The target is a helix-turn-helix domain-containing protein from Alphaproteobacteria.

Target sequence: MGAAARGRSDIQAEYLTPEQVAKLTGFSPKALESRRYKGTGPKCHRIGRRVRYHIDDVRAWIESGGAPR

Starting nanobody, numbered sequentially along the chain: QVQLQESGGGLVQAGGSLRLSCAASGRTDSIRIVGWFRQAPGKEREFVATIFLSGGTTYYTDSVKGRFTISRDNAKNTVYLQMNSLKPDDTAVYYCAALAPKEDPSSDDPFEFYWGQGTQVTVSS

Here is the predicted structure of the unmutated complex.
Amino acid sequence: MGAAARGRSDIQAEYLTPEQVAKLTGFSPKALESRRYKGTGPKCHRIGRRVRYHIDDVRAWIESGGAPR
Amino acid sequence: QVQLQESGGGLVQAGGSLRLSCAASGRTDSIRIVGWFRQAPGKEREFVATIFLSGGTTYYTDSVKGRFTISRDNAKNTVYLQMNSLKPDDTAVYYCAALAPKEDPSSDDPFEFYWGQGTQVTVSS
């Protein structure tokens, strides 16, 4: 695993695709989409038609119990 | 580029324990997240556990909660999966995967999964 955090590169926001988040959590992309619609998924950002999740927001969502059930 | 090698698999009796290792080499300081996945014969690869390396946050699929623990040793660039109370249903090839930035930059999708080759776990009843 990474031994040390990179300094200036760690300042930049790191964004994941819905497919990457789904894989890391065992969700299907469609299940993750449903949670986005319901407001029970990680905080997301929309750039045009593309959805992205900041890695910190995915972590926070997991720490909160994967959002309220 | 990131390379991963799993080890620690084997044959174990139901109720037993194994510890899998996922040793990373290459651009290991770029790895952000490591996950364990498994694939039983004739089935799709399924998620087992994830660890976020910057904070140590973990997440598990329901069927392994309380029995499996994902952890890391930063000094050795290694992530572990401690598997206790093993059941025959845990029989599978176990893969580790690391999420890290691509070497070939893409403005739309800067991350890629890098996969190990897998290690067999067989749990006999």
């Amino acid at each position: 695993m990474g031994a040390a955090a990179r300094g200036r590169s760690d300042i930049q926001a790191e964004y994941l695709t819905p497919e990457q988040v789904a894989k890391l959590t065992g969700f299907s992309p469609k299940a993750l989409e449903s949670r986005r619609y319901k407001g029970t998924g990680p905080k997301c950002h929309r750039i045009g038609r593309r959805v992205r999740y900041h890695i910190d927001d995915v972590r926070a969502w997991i720490e909160s119990g994967g959002a309220p059930r | 580029q990131v390379q991963l090698q799993e080890s620690g698999g084997g044959l174990v009796q139901a109720g037993g324990s194994l510890r899998l290792s996922c040793a990373a080499s290459g651009r290991t300081d770029s790895i952000r997240i490591v996950g364990w996945f498994r694939q039983a014969p004739g089935k799709e690869r399924e998620f087992v556990a994830t660890i976020f390396l910057s904070g140590g946050t973990t997440y598990y699929t329901d069927s392994v909660k309380g029995r499996f623990t994902i952890s890391r040793d930063n000094a050795k660039n290694t992530v572990y999966l401690q598997m206790n109370s093993l059941k025959p249903d845990d029989t599978a090839v176990y893969y580790c995967a690391a999420l890290a930035p691509k070497e070939d930059p893409s403005s739309d999708d800067p991350f890629e999964f890098y996969w190990g080759q897998g290690t067999q776990v067989t749990v006999s009843s």

All structures and binding outcomes described here are computed, and none has been measured.

The first design carries F113S in CDR3, where the binder's phenylalanine rests against the target's helical Q20, K23 and L24. Versus the starting sequence, this variant is probably the weaker binder. Serine makes no lasting contact, and binder L99 shifts from target L16 to L24. A small polar side chain likely cannot replace the ring's nonpolar surface. The starting design remains the parent sequence.

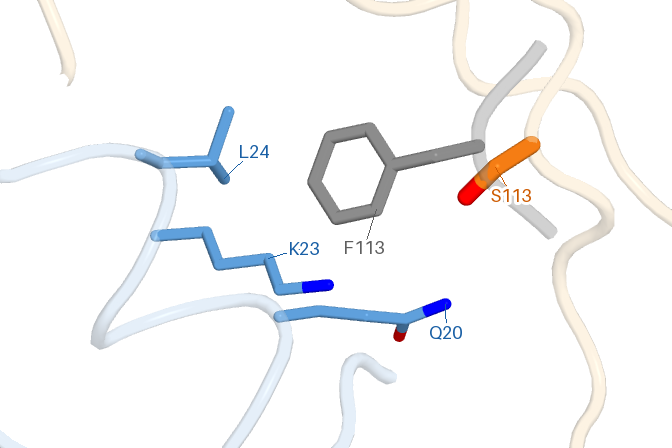
F113S is shown beside target Q20, K23 and L24, with the old side chain gray, the new one orange and target residues blue. In every panel, a dashed line is a polar contact in that particular model; the text counts only contacts that most of the models share.

The next edit, S54R, changes a CDR2 serine that only grazes target R59. Once it is made, the predicted interaction is strengthened. Arginine also does no more than graze R59, so the contacts do not explain the gain. The variant becomes the parent sequence.

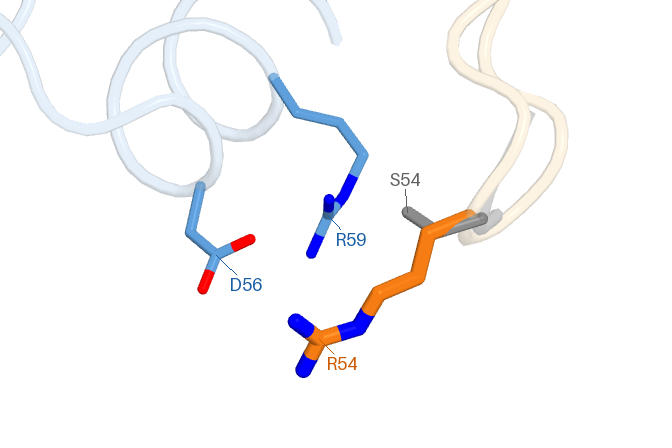
S54R is shown with target D56 and R59.

L53M/Y59L alters CDR2 further. Binder L53 has no persistent target contact, while Y59 lies against target T25, I62, A67 and P68 and hydrogen-bonds to the A67 backbone. Applied to the parent sequence, the pair is predicted to favor binding. M53 also lacks a persistent contact, and L59 retains only the packing on T25 and I62. The tyrosine's hydrogen bond thus appears dispensable, although neither edit can be credited alone. Both are carried forward.

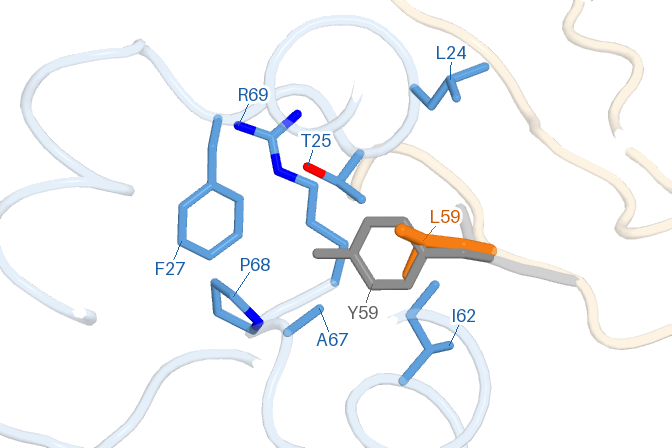
Y59L is shown with target residues including T25, I62, A67 and P68.

R32W replaces a CDR1 arginine that leans on target I55. Versus the parent sequence, the variant is probably the weaker binder, and it is dropped. Tryptophan touches I55 and target E14, and binder R54 gains a salt bridge to E14, but binder F111 loses target Y15. The rigid ring may disturb neighboring packing more than its own contacts repay.

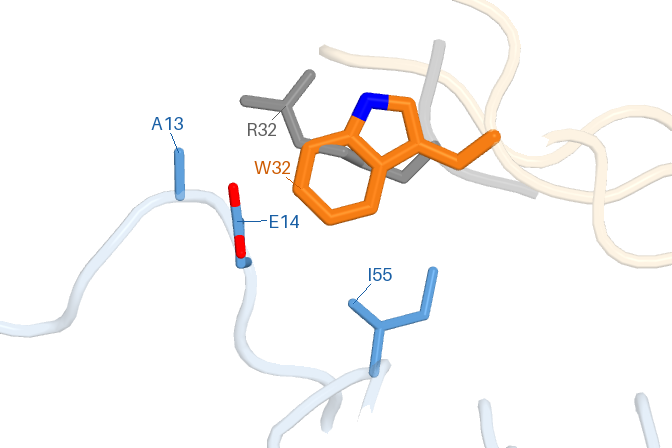
R32W is shown with target A13, E14 and I55.

L99R changes a CDR3 leucine seated on target L16 and Q20. With this edit, the modelled interaction is undermined, so leucine stays. Arginine keeps those contacts and adds hydrogen bonds to target Q20 and the backbone of A13 and Y15. However, binder P110 loses target A13, F111 trades E14 for Q12, and T57 loses I62. Burying a charge and displacing nearby residues probably costs more than the hydrogen bonds return.

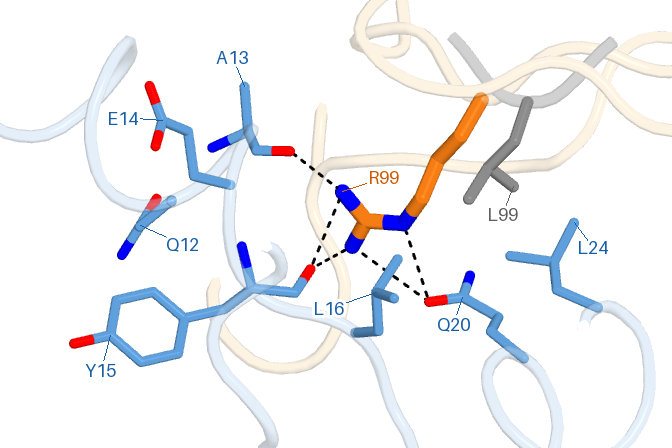
L99R is shown with target residues including A13, Y15, L16 and Q20.

In T50E/S106V, the CDR2 threonine being replaced hydrogen-bonds to the backbone of target L24, and the CDR3 serine brushes target S9. Applied together, the edits are expected to disfavor binding, and neither is kept. E50 touches L24 without the hydrogen bond, and V106 has no stable contact. Binder F52, L99 and W115 lose target V58, Q20 and K23, respectively. A longer, charged side chain beside L24 is a plausible cause, but this design does not separate the edits.

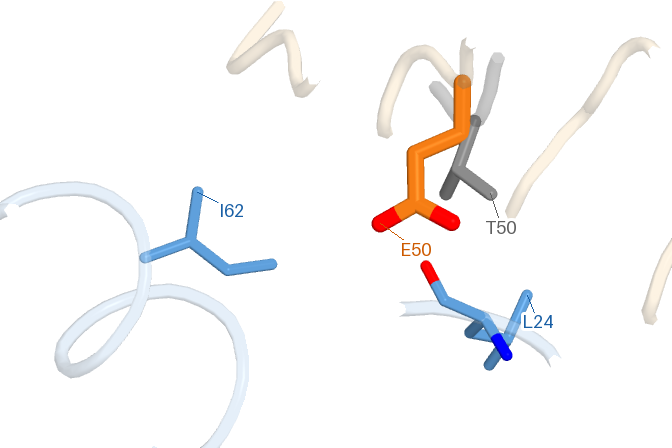
T50E is shown with target L24 and I62.

R54D/L59Y reverses the charge at binder position 54, which skims target R59, and restores tyrosine in place of the leucine on target T25 and I62. The variant is probably about as good a binder as the parent sequence, which is retained. D54 sits near the like charge of target D56, and Y59 touches the same residues as leucine. Both positions may be tolerant, or the effects may cancel.

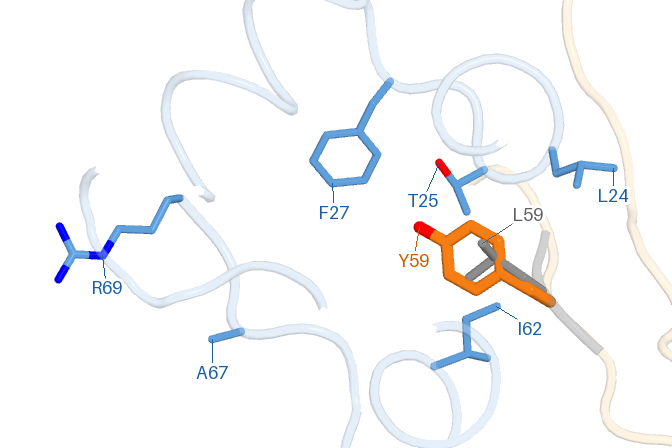
L59Y is shown with target residues including T25, I62 and A67.

I33Y changes a CDR1 isoleucine that bridges target L24 and I55. Once it is made, the predicted interaction is severely undermined, and the edit is discarded. Tyrosine touches only L24. Binder T50 loses its hydrogen bond to the L24 backbone, F113 loses L24, and T57 loses target I62. The ring is probably too large for this site and pushes the surrounding interface out of place.

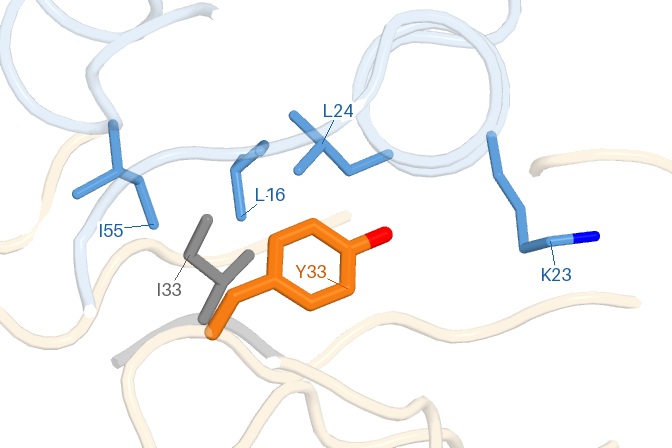
I33Y is shown with target L16, K23, L24 and I55.

F52A removes the CDR2 ring that lies across target I55, V58, R59 and I62. Applied to the parent sequence, it is predicted to disfavor binding strongly, and it is not kept. The variant cannot be placed on the target with confidence, so its contacts are unknown. The phenylalanine likely serves as a hydrophobic anchor on this helix, a role a methyl group cannot fill.

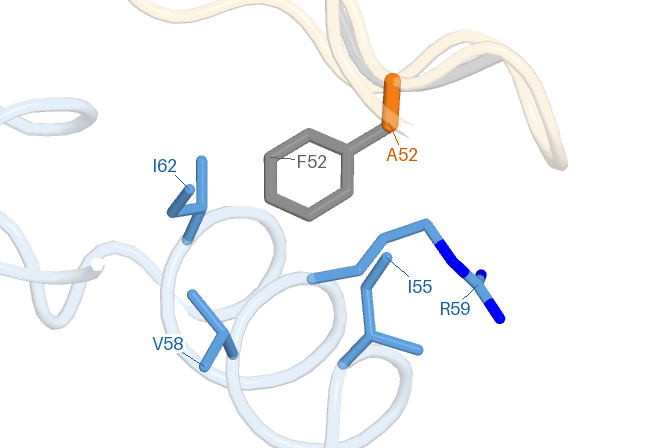
F52A, overlaid on the parent's pose, is shown with target I55, V58, R59 and I62.

D108E/F113Y makes conservative changes in CDR3. Binder D108 packs against and forms a salt bridge with target R50, and its backbone hydrogen-bonds to target R52. Binder F113 covers target Q20, K23 and L24. The variant is probably a weaker binder than the parent sequence and is set aside. E108 keeps only the salt bridge. Y113 gains a hydrogen bond to the Q20 backbone but loses L24, as does binder I33. Either the lost hold on the target's strands or the poorer coverage of L24 could be responsible.

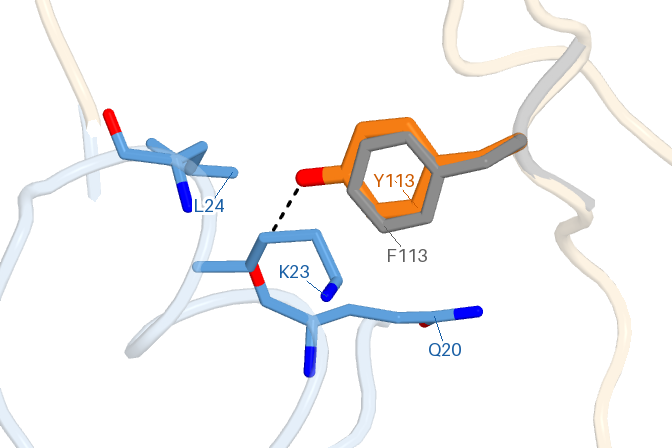
F113Y is shown with target Q20, K23 and L24.

I33V shortens the binder's isoleucine between target L24 and I55 by one carbon. With this edit, the modelled interaction is essentially preserved, and the parent sequence is unchanged. Valine keeps L24 but no longer reaches I55, while the binder's T50 hydrogen bond survives. A compact, branched hydrophobic residue on L24 appears to be enough.

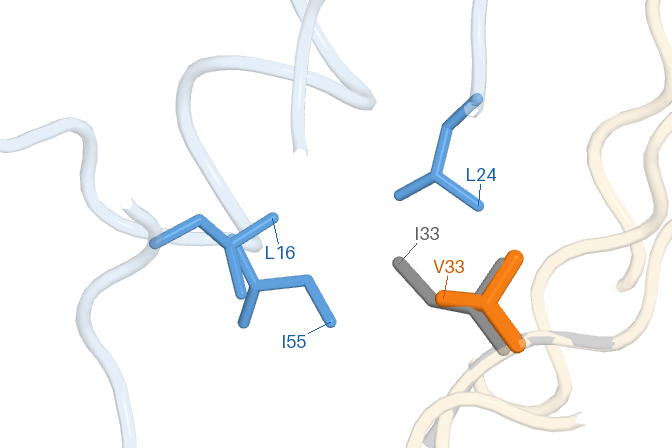
I33V is shown with target L16, L24 and I55.

I33N puts a polar side chain of similar size in place of the same isoleucine on L24 and I55. Applied to the parent sequence, it is expected to disfavor binding, so isoleucine stays. Asparagine touches only L24, and binder T50 loses its hydrogen bond, as with I33Y. Binder L99 and P110 also lose target Q20 and A13. Since valine gives up I55 without apparent penalty, the likelier problem is an amide in a nonpolar site.

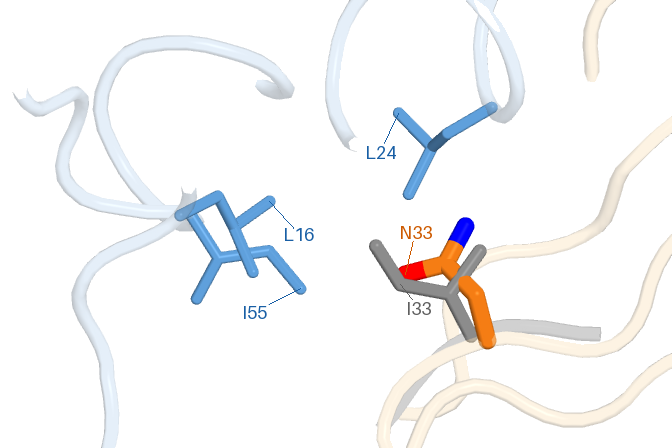
I33N is shown with target L16, L24 and I55.

F52D introduces an acid in place of the binder's ring on target I55, V58, R59 and I62. Versus the parent sequence, the variant is probably a far weaker binder, and it is dropped. Aspartate forms a salt bridge with R59 but loses the ring's packing. Together with F52A, this suggests that the site needs nonpolar bulk, for which a complementary charge is no substitute.

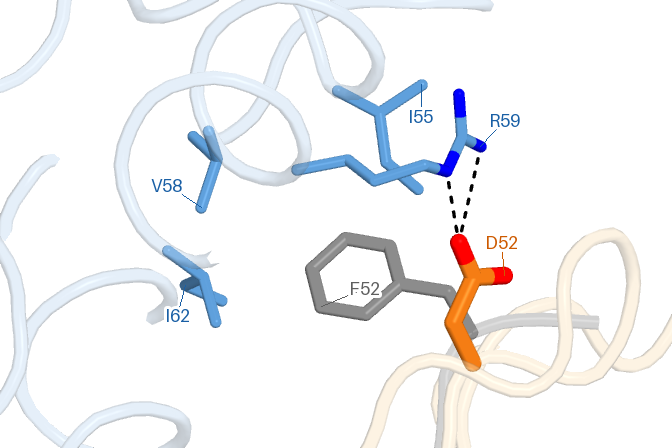
F52D is shown with target I55, V58, R59 and I62.

T50F replaces the binder threonine that hydrogen-bonds to the backbone of target L24. Once it is made, the predicted interaction is greatly undermined, and threonine is retained. Phenylalanine touches L24 but cannot form that bond, and binder F52, T57 and L99 lose target V58, I62 and Q20, respectively. The similar losses with T50E/S106V support the inference that larger side chains here wedge the surfaces apart.

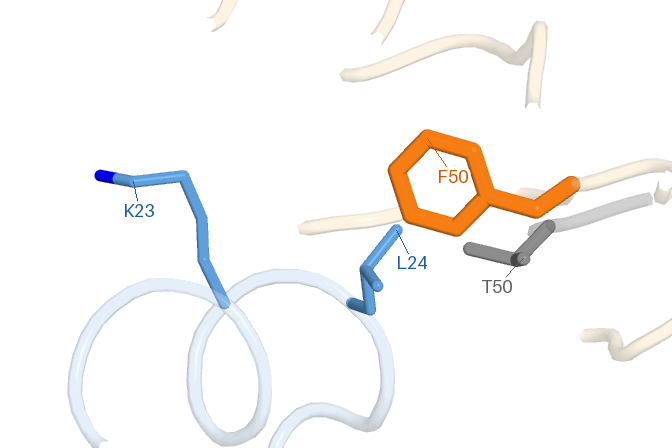
T50F is shown with target K23 and L24.

D108Y changes the CDR3 aspartate that packs and pairs with target R50 and bonds through its backbone to target R52. Applied to the parent sequence, it is predicted to favor binding. Tyrosine gives up the salt bridge but keeps the packing and the backbone hydrogen bond, the reverse of E108. An aromatic ring can stack well against arginine, which may be worth more than an exposed ion pair. This variant becomes the parent sequence.

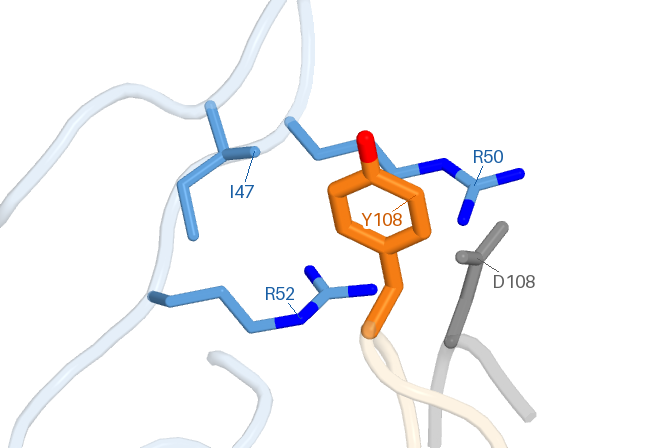
D108Y is shown with target I47, R50 and R52.

D29S alters a CDR1 aspartate in glancing contact with target G2, A3 and A4. The variant is probably about as good a binder as the parent sequence, and it is not adopted. Serine makes no lasting contact, suggesting that the aspartate's touch on the target's N-terminus contributes little.

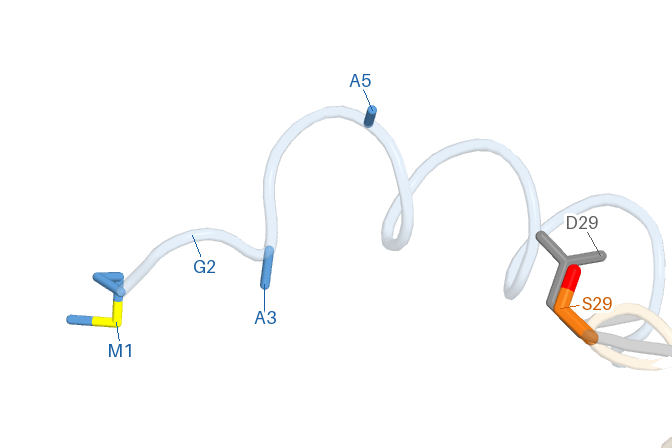
D29S is shown with target M1, G2, A3 and A5.

The best design overall carries L53M/S54R/Y59L/D108Y and is predicted to bind far better than the starting nanobody, with a confidently modelled interface.

Final sequence: QVQLQESGGGLVQAGGSLRLSCAASGRTDSIRIVGWFRQAPGKEREFVATIFMRGGTTLYTDSVKGRFTISRDNAKNTVYLQMNSLKPDDTAVYYCAALAPKEDPSSYDPFEFYWGQGTQVTVSS

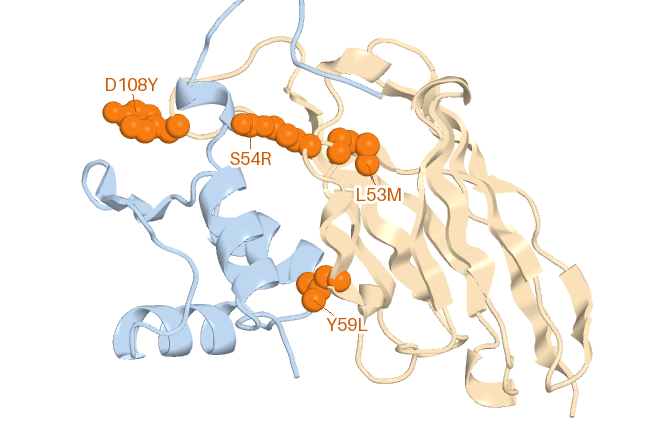
The final complex is shown with the target pale blue, the binder pale orange and the side chains changed by L53M/S54R/Y59L/D108Y as orange spheres.

The predictions favor a binder that covers the nonpolar faces of the target's helices. Binder position 52 needs a large hydrophobic side chain, here phenylalanine, on target I55, V58, R59 and I62. Around target L24, they favor isoleucine or valine at binder position 33, a small hydrogen-bonding threonine at 50 and phenylalanine at 113. Leucine at 99 suits target L16 and Q20, and tyrosine at 108 suits target R50. Binder F37, F47, T57, F111 and W115 also line the modelled interface but are not varied here.

Binder positions 29, 54 and 59 appear more tolerant. In the final model, binder R54 pairs with target D56 and binder M53 touches target M1, although contacts with a probably flexible terminus deserve caution. The predictions argue against added bulk at binder positions 32, 33 and 50, small side chains at 52 and 113, and polar or charged replacements at 33, 52 and 99. They generally favor preserving nonpolar packing and the hydrogen bond to the target's L24 backbone over adding polar contacts at their expense.